Mutating a minibinder against a TusA family sulfurtransferase

The target is a sulfurtransferase TusA family protein from Chloroflexota: MQLSTPTPHKTIDLSGLRCPHLVVATMKALRSLECDQILQVITTDLNSPSNMTAWSRQSGHQLLELYDDDGRFYFFFRRGVETAVSSMPLEEVISNR

The starting minibinder is: SSAYERVALRLMRREARRNPKKMAKYRRLERGLRALFRKFPGRPALVMGIFAAPDYDELVEFFGGEAAVDRFLNSFNNLQ

Backbone model:
């Protein structure tokens, strides 16, 4: 059982929030970190596991671990290099159909 | 199309109409938002988060401040 939960460099509590605010707040917090640093995010929205996992795949930040405990979800993200959709070349936007 | 998409495009277009120099930015933001709604059908609140998060500084510039972006994001709180 000694798979250790990553030690976070920062923790934010986003209880009561839903998307889009969850994703925006998480991104702002990740931007305050350096690459490879770890953010812990706490949420209560039941859709957050699905939403935050999907967002992580698009963001360039890695979701290291997710667990739930006593009505809360705990996410651990490693800060990576962000991918901005509005800055994508038009060819990439079209080819991603 | 999702009510989220229609509201978001309307609000961004209205901003560009108020300041025509923003029209090129509006067209880029429009393309990105429409692509996201195609990629994630049925998940409009998530789409708005994916849209707004990486381009947050561009949205702040486009709408004229963080408070204006907060008002934009809050426009979706009561949608289905």
């Amino acid at each position: 059982m000694q798979l250790s939960t990553p030690t976070p460099h920062k923790t934010i509590d986003l209880s009561g929030l839903r998307c889009p605010h969850l994703v925006v707040a998480t991104m702002k917090a990740l931007r305050s970190l350096e690459c490879d640093q770890i953010l812990q995010v706490i949420t209560t929205d039941l859709n957050s596991p699905s939403n935050m996992t999907a967002w992580s795949r698009q963001s360039g930040h890695q979701l290291l671990e997710l667990y739930d405990d006593d009505g809360r979800f705990y996410f651990f993200f490693r800060r990576g290099v962000e991918t901005a959709v509005s800055s994508m070349p038009l060819e990439e936007v079209i080819s991603n159909r | 199309s999702s009510a989220y998409e229609r509201v978001a495009l309307r609000l961004m277009r209205r901003e560009a109409r108020r300041n025509p120099k923003k029209m090129a930015k509006y067209r880029r933001l429009e393309r990105g938002l429409r692509a996201l709604f195609r990629k994630f059908p049925g998940r409009p609140a998530l789409v708005m988060g994916i849209f707004a998060a990486p381009d947050y500084d561009e949205l702040v510039e486009f709408f004229g401040g963080e408070a204006a972006v907060d008002r934009f994001l809050n426009s979706f709180n009561n949608l289905q």

Every structure and every change in binding described here comes from computation rather than measurement.

1. We need a binder at least as good as the starting design. Does R43M/L73M clear that bar? No, it is predicted to fall far short. The binder's loop residue R43 hydrogen-bonds to target S50 and N51, and its L73, in helix 4, rests against target P20 and V24. The variant cannot be placed reliably on the target. Methionine cannot replace arginine's hydrogen bonds, which may matter, but either mutation could be responsible.

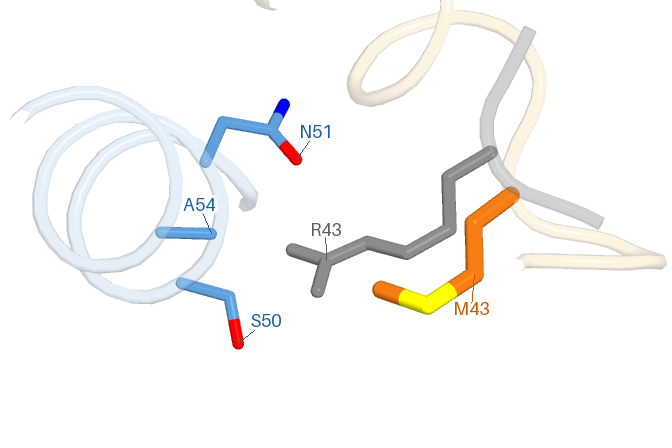
R43M is shown with the old side chain in gray, the new one in orange, and target S50, N51 and A54 in blue. The close-ups each come from a single predicted structure, whose polar contacts are dashed; the text follows the consensus of the predictions, so the two can differ.

2. Is the L79V variant going to bind the target worse? No, the prediction is far better, and it becomes the current lead. This position lies in a loop at the binder's C-terminal end, where neither leucine nor valine keeps a lasting contact with the target. The contacts do not explain the gain.

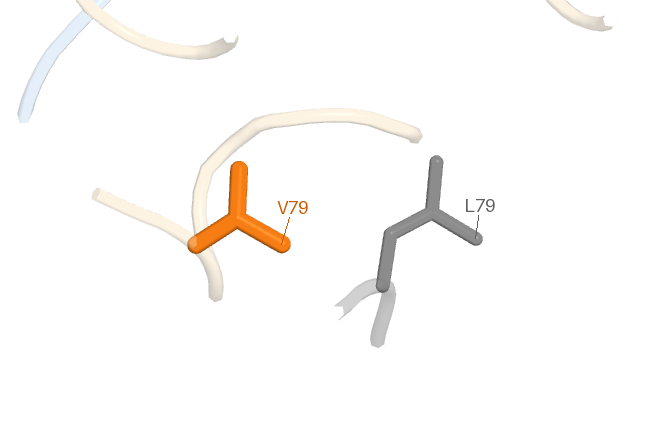
L79V is shown with the old binder laid onto the new pose and no target residue near enough to draw.

3. Is M48I tolerated without loss of affinity? No, much predicted affinity is lost, so M48 stays. Either side chain, on binder helix 3, lies against target P20. Elsewhere, binder L73 gains contact with target H21 and V24, while binder D70 loses its hydrogen bond to that histidine. The cost may come from this rearrangement more than from the contact at position 48 itself.

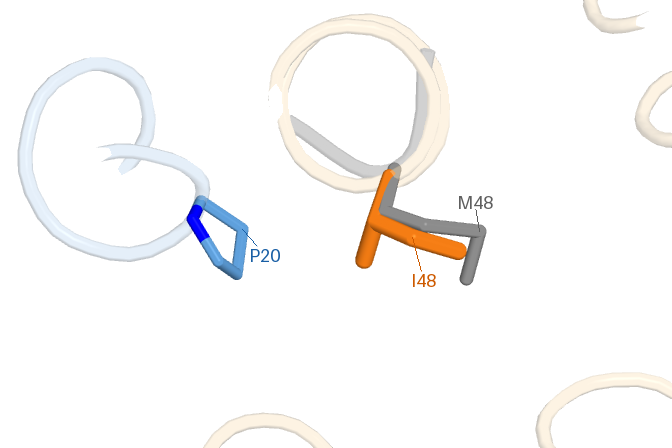
M48I is shown beside target P20.

4. Does binding survive K39R/P54D intact? Yes, and it is predicted to improve, so both mutations join the current lead. In binder helix 2, R39 keeps the hydrogen bond that lysine makes to target Q58. In helix 3, the backbone hydrogen bond from P54 to target R31 gives way to hydrogen bonds from D54 to target W55 and S59. Binder Y56 also gains contact with target M27 and a hydrogen bond to K28, and binder D57 forms a salt bridge with target R31. Removing a rigid proline may let the helix settle better, though neither mutation is tested alone.

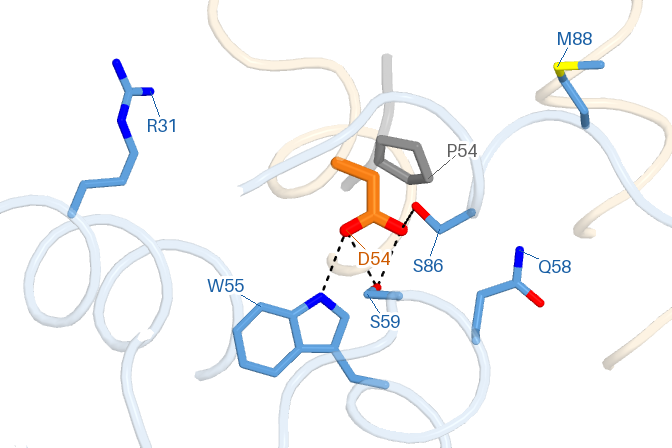
P54D is shown with target R31, W55, Q58, S59, S86 and M88.

5. Could A45E/A52I give the binder a tighter hold on the target? Yes, the modelled hold is tighter, and this variant becomes the current lead. Both positions are in binder helix 3. E45 leans on target C19, as alanine does, while I52 sits against target V24, which A52 only grazes. Binder L73 gains contact with target H21 and V24, and binder D70 forms a salt bridge with target K28. Fuller hydrophobic packing is a plausible reason, but the credit belongs to the pair.

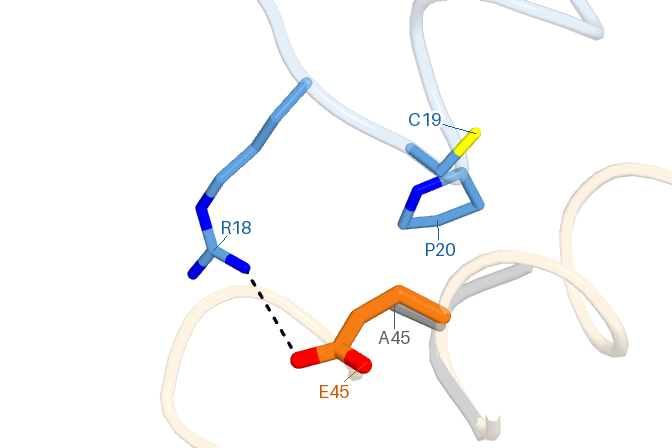
A45E is shown with target R18, C19 and P20.

6. Is N77D at least as good as the current lead? Yes, it roughly matches it in the prediction, but is not carried forward. In binder helix 4, N77 just brushes target H21, whereas aspartate lies against it and hydrogen-bonds to it. Binder N74 loses its own bond to that histidine, so one partner may simply replace another. Binder R43 gains a bond to the backbone of target S50, and binder L36 leaves target Q58.

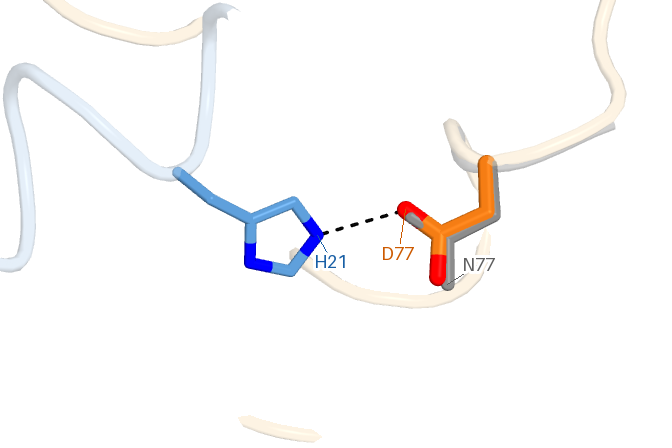
N77D is shown beside target H21, with the old binder laid onto the new pose.

7. Is N77L going to make binding worse? No, it is expected to bind about equally, and N77 stays. Leucine makes fuller contact with target H21 than asparagine does, while binder L36 again leaves target Q58. Neither a polar nor a hydrophobic contact from this position seems to bring a net benefit.

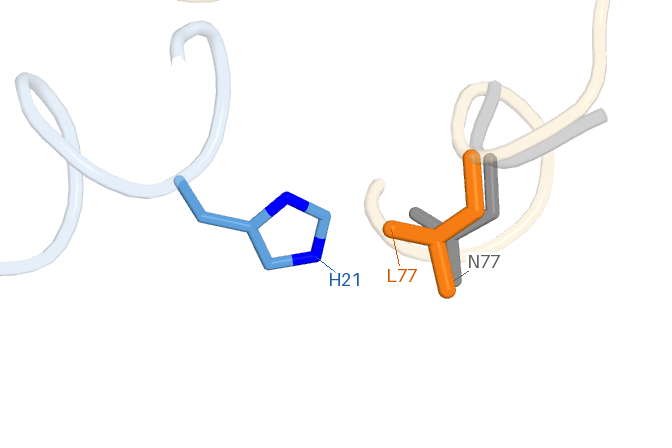
N77L is shown beside target H21.

8. Can the binder take A53R/L73V without losing affinity? No, computed affinity drops sharply, and no dependable bound arrangement emerges. In the current lead, A53 of helix 3 nestles among target V23, M27 and W55, and binder L73 covers target P20, H21 and V24. Arginine is probably too large and too charged for alanine's hydrophobic niche, and valine may lack leucine's reach. The two effects cannot be separated.

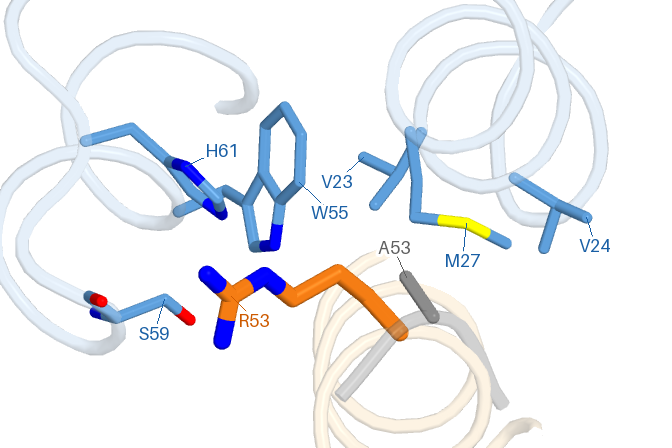
A53R is shown with target V23, V24, M27, W55, S59 and H61, the variant laid onto the earlier design's pose.

9. Does binding come through L46I/L73I intact? No, it is predicted to weaken greatly. In binder helix 3, I46 keeps leucine's contact with target N51. Binder I73 still meets target H21 and V24 but no longer P20. Binder D54 also loses its bonds to target W55 and S59, and binder L36 its contact with target Q58. Isoleucine branches closer to the backbone than leucine, so shape may matter at one or both positions even when size is unchanged.

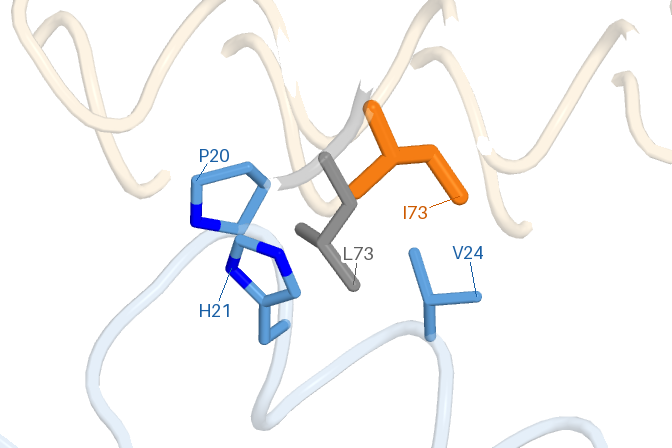
L73I is shown with target P20, H21 and V24.

10. Could E45M/N77R tighten the binder's hold? No, the modelled hold is far looser. Binder M45 extends glutamate's contact with target C19 to R18 and P20, and binder R77 lies against target H21, which asparagine hardly reaches. Binder L36 loses target Q58, and binder D54 its bond to target S59. Removing a negative charge and adding a positive one may be unfavorable near target R18 and K28, whatever packing is gained.

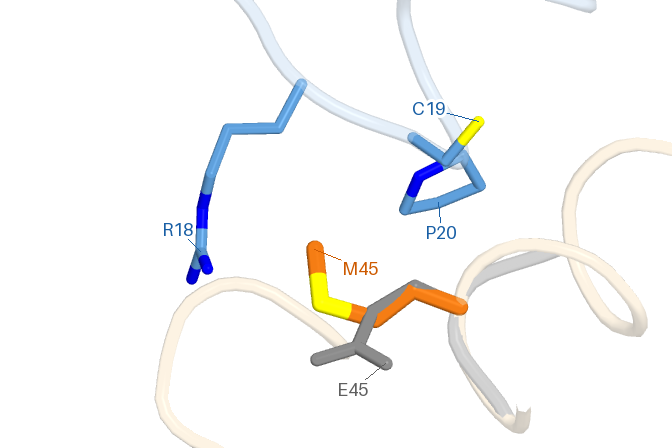
E45M is shown with target R18, C19 and P20, the old binder laid onto the new pose.

11. Does R43K/L46V measure up to the current lead? No, it is predicted to fall short. Binder K43 keeps the hydrogen bond to target S50 but loses the one to N51. Binder V46 still touches target N51 and adds C19. Arginine's broad guanidinium group can bridge neighboring polar residues more readily than lysine's amine, which may explain the loss, although the smaller valine could contribute.

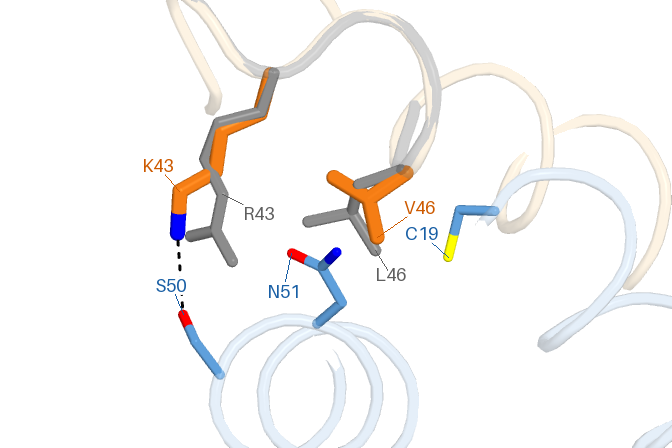
R43K/L46V is shown with target C19, S50 and N51, the old binder laid onto the new pose.

12. Is M48I, made now on the current lead, going to bind worse? No, predicted binding is about equal, and M48 is retained. Isoleucine again preserves the contact with target P20. Binder R43 gains a bond to the backbone of target S50, while binder Y56 loses its bond to target K28 and binder L36 leaves target Q58. The same mutation is very costly in round 3, so its effect appears to depend on the surrounding design.

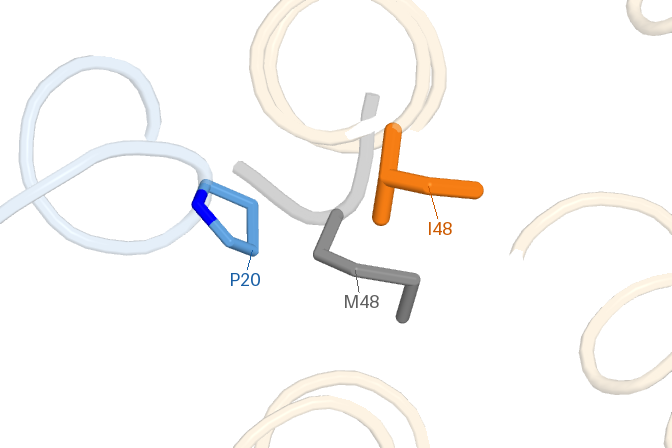
M48I is shown next to target P20.

13. Is F40Y tolerated without loss of affinity? Yes, with computed affinity essentially unchanged, and F40 stays. From a binder loop, either ring rests on target Q58, and tyrosine adds a hydrogen bond to it. That bond may do little more than replace bonds to water.

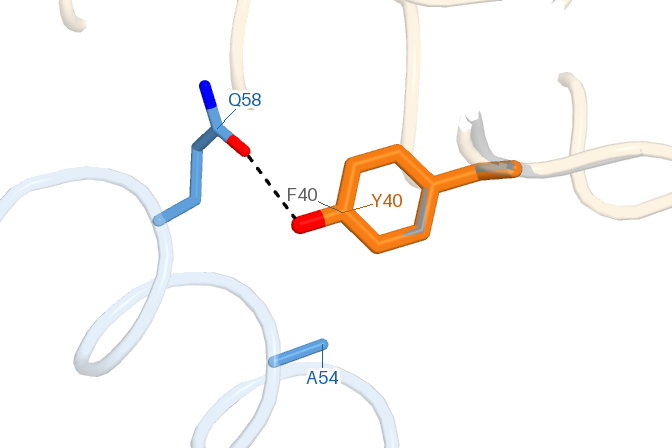
F40Y is shown with target A54 and Q58, the old binder laid onto the new pose.

14. Does binding survive E45F/Y56V intact? No, it weakens severely in the prediction, which leaves the binder's placement uncertain. In the current lead, E45 touches target C19, and binder Y56, in helix 3, lies along target M27 and K28 and hydrogen-bonds to the lysine. Valine has neither tyrosine's reach nor its hydroxyl, and phenylalanine puts an uncharged, bulky ring near target R18. Either change could account for the loss.

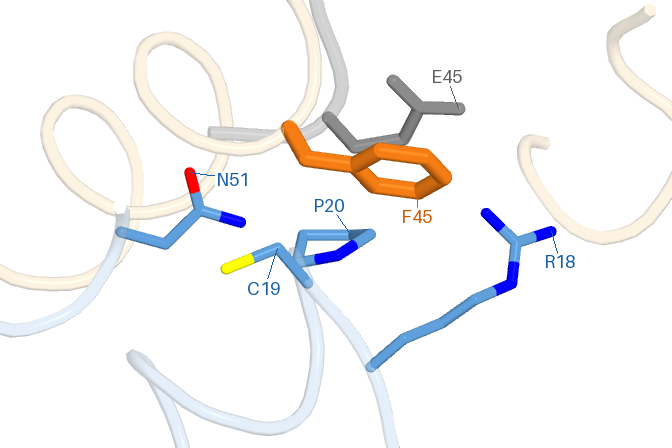
E45F is shown with target R18, C19, P20 and N51, the variant laid onto the earlier design's pose.

15. Could R39K/D54R give the binder a tighter hold? No, the expected hold stays similar, and the current lead stands. Binder K39 only skims target Q58, where arginine makes a hydrogen bond. Binder R54 gives up aspartate's bonds to target W55 and S59 and finds no stable partner. Binder L36 and A53 also lose touch with target Q58 and W55, respectively. These contacts therefore look dispensable, which cautions against blaming the lost D54 bonds in rounds 9 and 10.

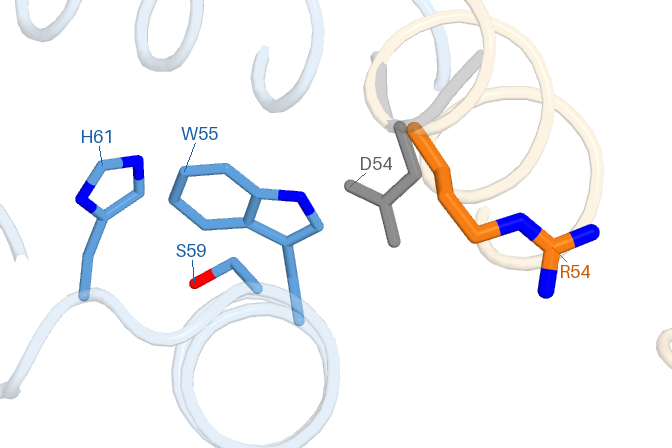
D54R is shown with target W55, S59 and H61.

16. Does F40H/A53F clear the bar set by the current lead? No, it is predicted to fall far below it. Binder H40 scarcely reaches target Q58, on which phenylalanine rests. Binder F53 only grazes target M27, whereas alanine fits among V23, M27 and W55. The binder shifts: its Y56 meets target R31, its F76 meets target P20, and its D54 loses the bonds to target W55 and S59. As in round 8, crowding at position 53 is a likely cause, though a second mutation again clouds the inference.

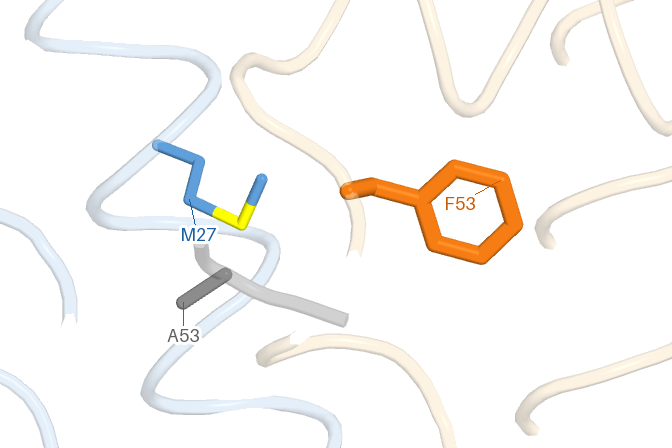
A53F is shown beside target M27, with the old binder laid onto the new pose.

17. Is D54R alone going to bind worse? No, about equally according to the prediction, so D54 stays. Binder R54 trades the bonds to target W55 and S59 for a glancing contact with S86, and binder L36 and A53 lose the same contacts as in round 15. Since opposite charges serve similarly here, the gain in round 4 may owe more to losing proline than to gaining aspartate.

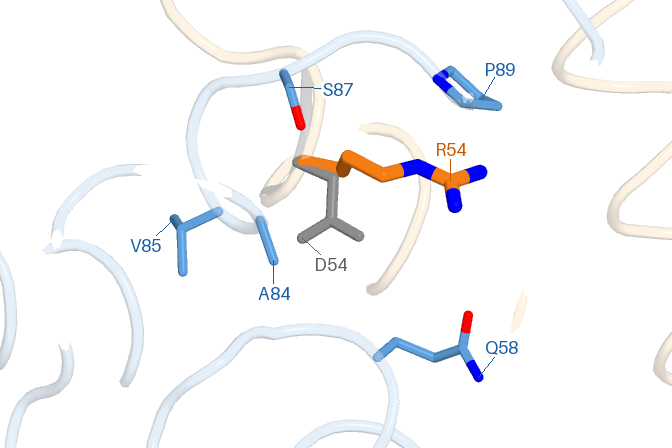
D54R is shown with target Q58, A84, V85, S87 and P89, the old binder laid onto the new pose.

The best design overall is the lead from round 5, which carries K39R/A45E/A52I/P54D/L79V and is predicted to bind far better than the start: SSAYERVALRLMRREARRNPKKMAKYRRLERGLRALFRRFPGRPELVMGIFIADDYDELVEFFGGEAAVDRFLNSFNNVQ

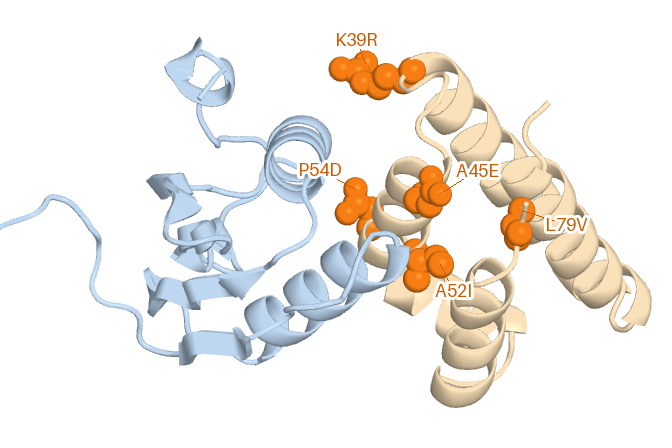
The final complex is shown with the target in pale blue, the binder in pale orange and the side chains that differ from the start as orange spheres.

So what does this target want from a binder? The predictions favor close hydrophobic cover of target P20, V23, V24, M27 and W55. On the binder, that means a small residue at 53, aliphatic side chains at 48, 50 and 52, leucine at 73, and a tyrosine at 56 that also bonds to target K28. Around this core, they favor binder R43 bridging target S50 and N51, with L46 alongside, and acidic residues near the target's basic ones: binder D57 at R31, D70 at K28 and perhaps E45 near R18. They also favor binder V79, for no reason visible in the contacts.

Binder positions 39 and 54 tolerate some change, and extra contacts from 40 or 77 bring no predicted gain. The changes to avoid appear to be bulk at 53, replacing R43, Y56 or L73, large hydrophobic residues at 45, and probably proline at 54, although each of these warnings rests on paired mutations.